Substitutions in a minibinder against an HRDC domain-containing protein

The target is an HRDC domain-containing protein from Alphaproteobacteria.

Target sequence: MSTEIRTFTIPDATAEEAQTQLSAFLRTVEVQRIETAYADGAWRVLVLFTDLRRKEESQQIEAAIAAALNGWRDKAAVQAGVTRDAVLSDDLVSEIARFAPTTEHELSIIMNARGLGAAPHGGEIVQVVRSTLDLLIDD

Starting binder sequence: SSKEEREEMLSEIFLEIFEEINKERRKLRRKASKGDEEAKKELAELEELAERLVELYQSIFRAIEAQ

In silico complex, binder last:
Amino acid sequence: MSTEIRTFTIPDATAEEAQTQLSAFLRTVEVQRIETAYADGAWRVLVLFTDLRRKEESQQIEAAIAAALNGWRDKAAVQAGVTRDAVLSDDLVSEIARFAPTTEHELSIIMNARGLGAAPHGGEIVQVVRSTLDLLIDD
Amino acid sequence: SSKEEREEMLSEIFLEIFEEINKERRKLRRKASKGDEEAKKELAELEELAERLVELYQSIFRAIEAQ
Repeated sequence: MSTEIRTFTIPDATAEEAQTQLSAFLRTVEVQRIETAYADGAWRVLVLFTDLRRKEESQQIEAAIAAALNGWRDKAAVQAGVTRDAVLSDDLVSEIARFAPTTEHELSIIMNARGLGAAPHGGEIVQVVRSTLDLLIDD
Repeated sequence: SSKEEREEMLSEIFLEIFEEINKERRKLRRKASKGDEEAKKELAELEELAERLVELYQSIFRAIEAQ
């Protein structure tokens, strides 16, 4: 989950305009925490948040990568005469889709964090991720 | 074992770092694909940083392995 921070100042003298800007911003995010302090004739506002449109976009990218990995592992499983889980486990599909590694070195970090050795078919897995991202980002 | 635990901890730390790098990489790629020249420069700098961080990760990982 990606947390972002933004600050606002609401001076007593121009409060209406500043409050309108803050309200408009708050409608576009999922607020996690707000901190306020009053000083020098103004409210200082710190907002910790998740951008709702970026969250939805990130979830769409993750779902697309998972779908592409599932398509790839289904084909690899048929070709090898094994189950799809033996090609790449459900948990690894989810973690790879979330992380979106674009190099085998990045994939190796995922594998090492789980106490596993090098990923079988690591080059193909990375290429599936890259190809999916190219389609989604380069519209 | 303690060696393996250190390797997993190291890998978890770098996974978090690269997760944030990958999010920034995607953001900059989108801007650069729309012609944003500053984003193209920032993307190149980010790719150089990512390469150095991989080298650092591998160096520390090998040092743990040699223990």

Every structure and binding outcome described here is a computational prediction, not a measurement.

A32V is predicted to leave the complex essentially unchanged relative to the starting design, which serves as the first template. Position 32 lies in binder helix 1, and neither alanine nor valine keeps steady contact with the target from there. The substitution is not kept.

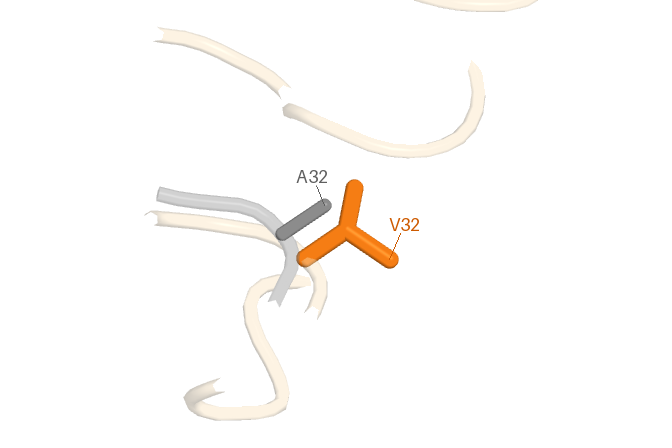
A32V, with the old side chain in gray and the new one in orange; target residues, otherwise blue, are too distant to be drawn. Throughout, dashed lines are the polar contacts of just the one model drawn; the description keeps to bonds found in a majority of the models.

Under S11T, the predicted affinity moves sharply downward. In the template, S11 of helix 1 sits against target N112 and A113, but the mutant cannot be placed on the target with confidence. Threonine keeps the hydroxyl and adds a methyl branch, which suggests there is little room here.

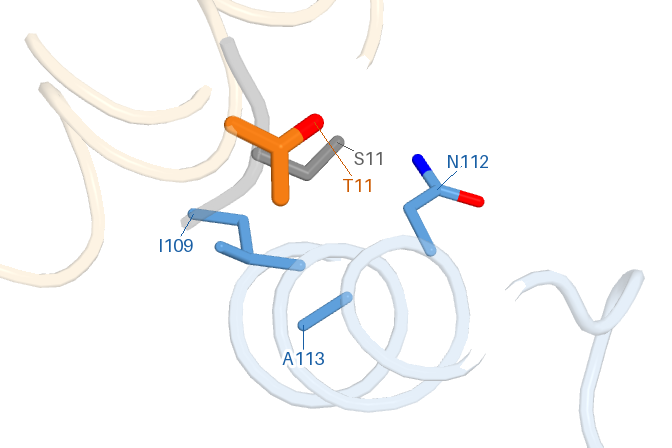
S11T beside target I109, N112 and A113.

For F18N, the computed binding verdict is unfavorable. The F18 ring in helix 1 rests on target F99, E106 and I109, whereas asparagine only grazes F99 and E106. Binder E8 also loses target G115, and binder R26 loses target I137. A small polar side chain probably cannot cover this largely hydrophobic patch.

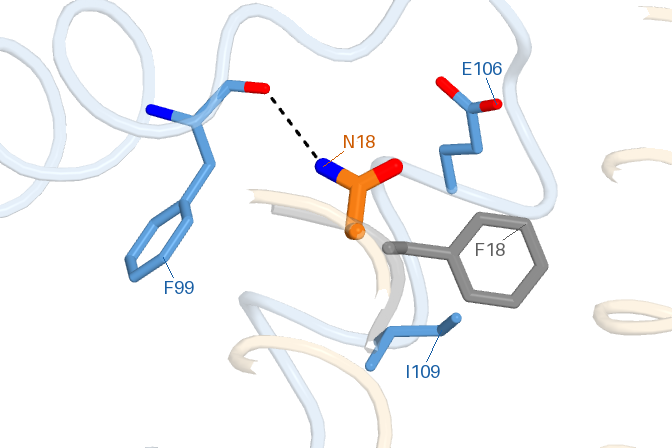
F18N with target F99, E106 and I109.

R25H is predicted to render the binder far less potent. R25 in helix 1 forms a hydrogen bond to target T102 and a salt bridge with target E106, and with histidine no reliable binding pose emerges. Being shorter and mostly uncharged, histidine is likely a poor stand-in for arginine in these interactions.

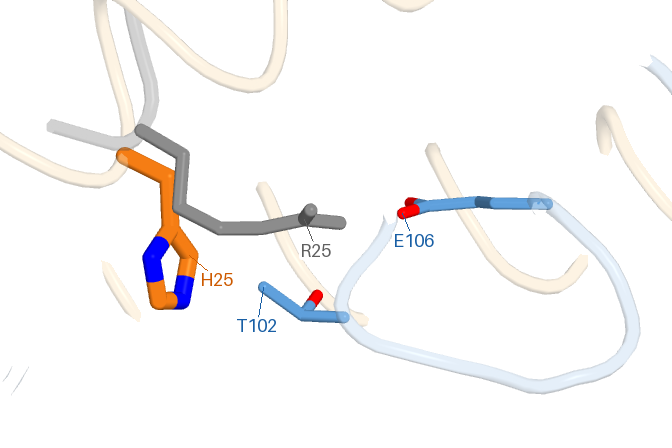
R25H with target T102 and E106.

S11H strongly destabilizes the modelled complex. The mutant has no dependable pose, so its contacts cannot be compared with those serine makes to target N112 and A113. Taken with the threonine result, this suggests that the site does not easily accept a side chain larger than serine.

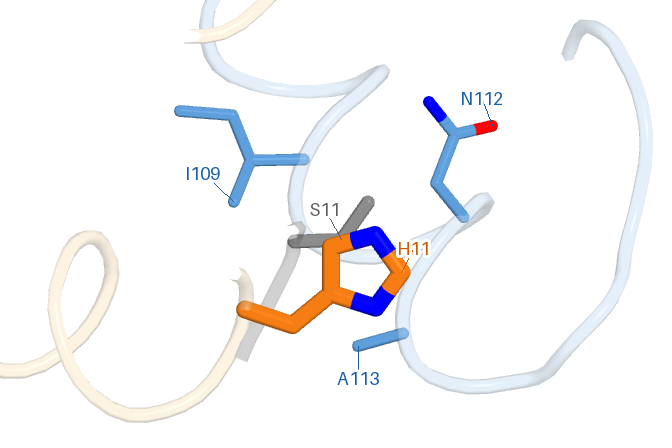
S11H beside target I109, N112 and A113.

With E19K, the expected affinity falls. E19 in helix 1 forms a salt bridge with target R98 and lies against target F99, while lysine retains only a faint touch on F99. Further along the helix, binder R26 loses target I137, binder R29 loses its salt bridge to target D134, and binder K27 is no longer near target R54. The cost may come from these wider changes as much as from the charge reversal itself.

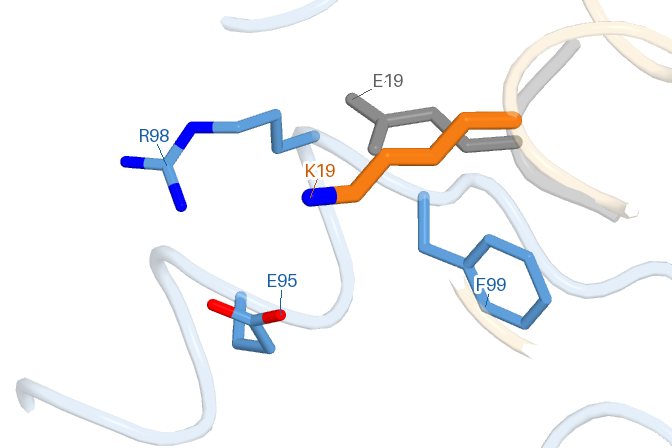
E19K with target E95, R98 and F99.

Looking at E8L, the predicted verdict is neutral. E8, early in helix 1, contacts target G115, and leucine settles against target A113 instead. One peripheral contact seems to replace another of similar value, and the starting design remains the template.

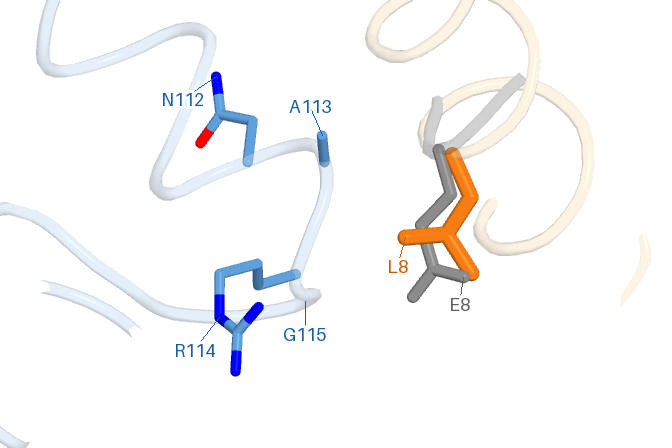
E8L near target N112, A113, R114 and G115.

F14Y makes the binder much less potent in the prediction. F14 in helix 1 only brushes target I109, yet the tyrosine mutant finds no convincing placement on the target. That light contact does not explain so large a loss, though the added hydroxyl may lack space or a polar partner.

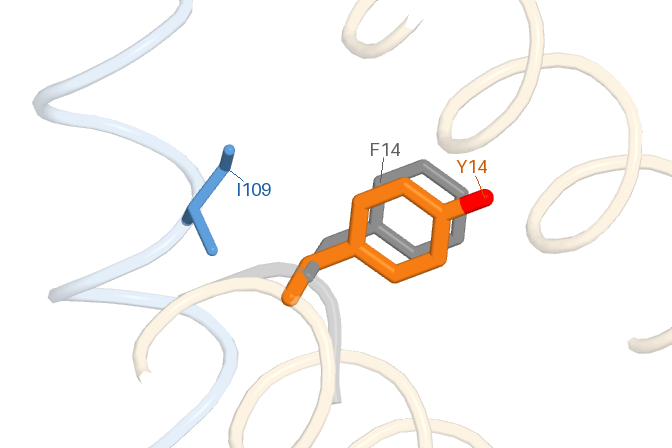
F14Y beside target I109.

K27Q is predicted to stabilize the complex. K27 in helix 1 holds a positive charge close to the positive R54 of the target, whereas glutamine is neutral and makes only marginal contact with it. The gain therefore probably comes from relieving repulsion. This mutant becomes the template.

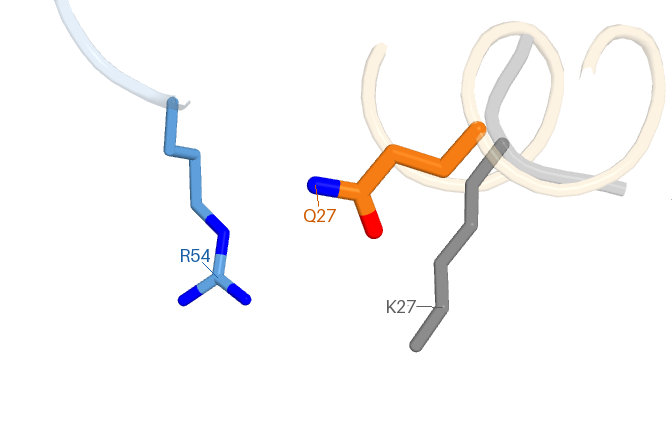
K27Q beside target R54.

Under R26F, the computed affinity moves sharply upward. In the template, R26 of helix 1 lies against target I61 and L133. Phenylalanine keeps these contacts and extends them to target L136 and I137, and an aromatic ring plausibly suits this aliphatic surface much better than a charged group does. Hydrogen bonds absent from the template also form, from binder N22 to target E106 and from binder Q27 to target E57. The template now carries K27Q+R26F.

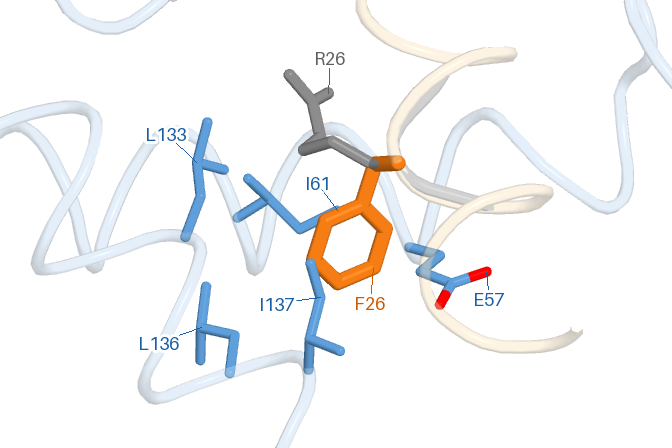
R26F, with the old binder laid onto the new pose, among target E57, I61, L133, L136 and I137.

For R30N, the modelled binding verdict is unfavorable. R30 in helix 1 forms a salt bridge with target E57. Asparagine loses it and merely skims target I137, presumably because it has neither the charge nor the reach to pair with the glutamate. The template keeps R30.

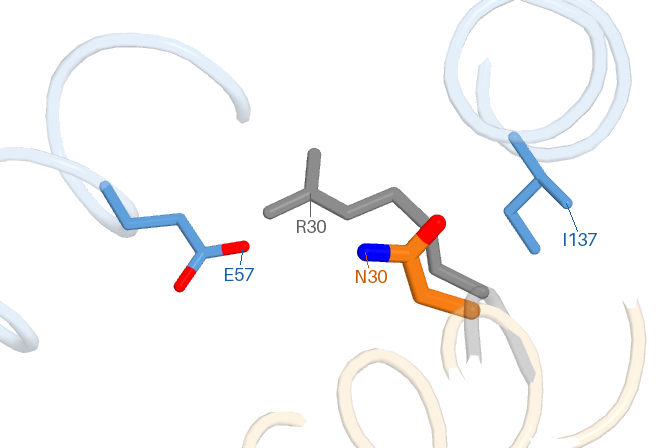
R30N with target E57 and I137.

E24K is expected to render the binder neither more nor less potent. E24 in helix 1 forms a salt bridge with target R54, while lysine has no lasting target contact, and the hydrogen bond from binder Q27 to target E57 also disappears. Neither interaction seems essential, and the template stays as it is.

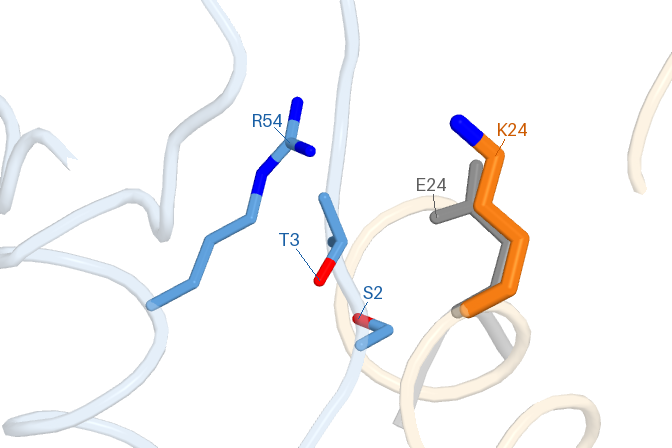
E24K with target S2, T3 and R54.

L15F destabilizes the predicted complex. L15 in helix 1 nestles among target F99, I109, I110 and A113. Phenylalanine keeps F99 and I110 and reaches target R98, but gives up I109 and A113, and binder N22 loses its hydrogen bond to target E106. Both side chains are hydrophobic, so size or shape is the likely problem. The template keeps leucine.

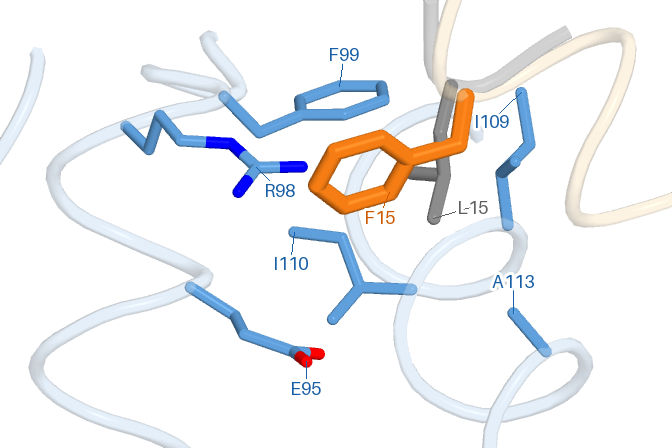
L15F among target E95, R98, F99, I109, I110 and A113.

Under E19K, now made on the K27Q+R26F template, the predicted affinity hardly moves. The salt bridge to target R98 gives way to a close approach of like charges, the lysine leans on target F99, and binder L15 loses target I109. These contacts do not explain why the substitution is tolerated now but not in the starting design; the improved packing around binder F26 may help hold the helix in place. It is not carried forward.

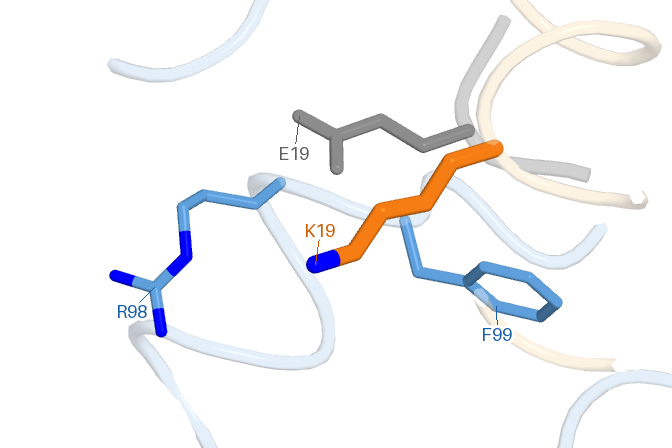
E19K with target R98 and F99.

Looking at R30K, the computed verdict is neutral. Lysine preserves the salt bridge that arginine makes with target E57. Set beside R30N, this suggests that the position needs a long, positive side chain and that either residue can serve. The template is unchanged.

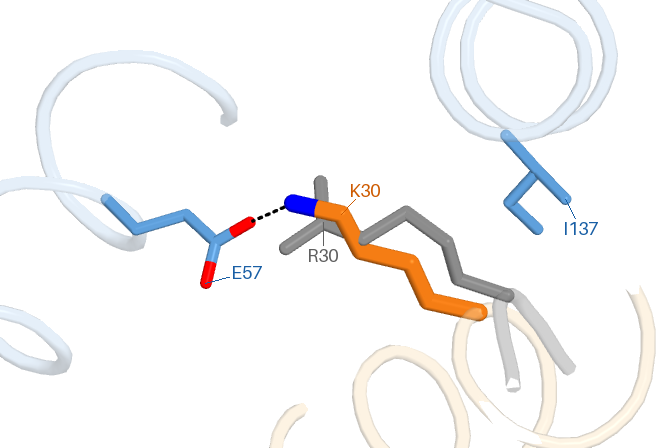
R30K with target E57 and I137.

S33K leaves the predicted potency of the binder about the same. S33, at the end of helix 1, scarcely reaches target I137, whereas lysine lies along it and adds a salt bridge with target D138. Such contacts at the target's C-terminus may be too exposed or mobile to add much. The substitution is not kept.

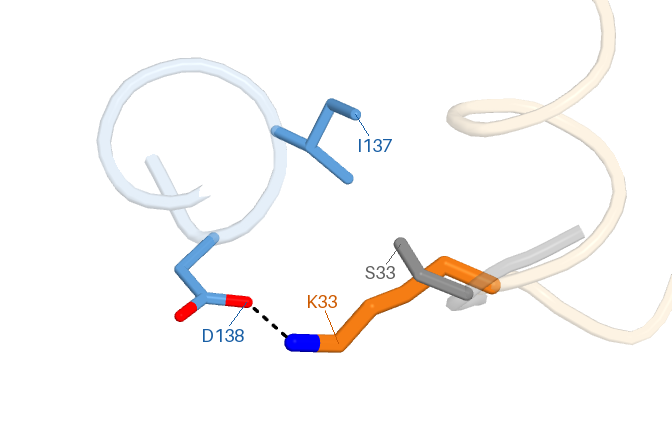
S33K with target I137 and D138.

The best design overall is K27Q+R26F, which is predicted to bind far better than the starting design.

Final binder sequence: SSKEEREEMLSEIFLEIFEEINKERFQLRRKASKGDEEAKKELAELEELAERLVELYQSIFRAIEAQ

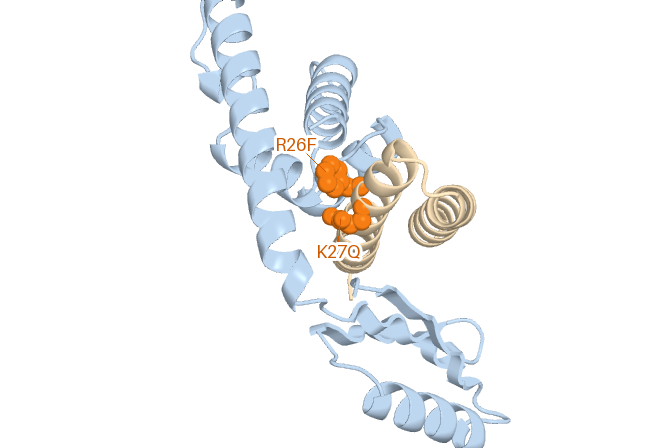
The whole final complex, with the target in pale blue, the binder in pale orange and the substituted side chains F26 and Q27 as orange spheres.

The predictions favor a binder whose first helix covers two hydrophobic patches on the target. Around target F99, I109 and I110, they prefer leucine to the bulkier phenylalanine at binder position 15, and phenylalanine to the small, polar asparagine at 18. On target I61, L133, L136 and I137, they strongly prefer phenylalanine to arginine at binder position 26.

Around these patches, the favored binder side chains are arginine at 25 facing target E106, arginine or lysine at 30 facing target E57, and neutral glutamine at 27 beside target R54. Binder N22, K23 and R29 also meet the target in the final model, as do V54, Y57, Q58 and F61 of helix 2 along target H105, I109 and N112, but no mutant tests their importance.

The predictions argue against enlarging binder S11, adding a hydroxyl to F14, giving up the positive charge at 25 or 30, or placing one at 27. Glutamate is the safer choice at binder position 19, since lysine is harmful on one template and neutral on the other. The substitutions tried at binder positions 8, 24, 32 and 33 make little predicted difference, even where a salt bridge is gained or lost.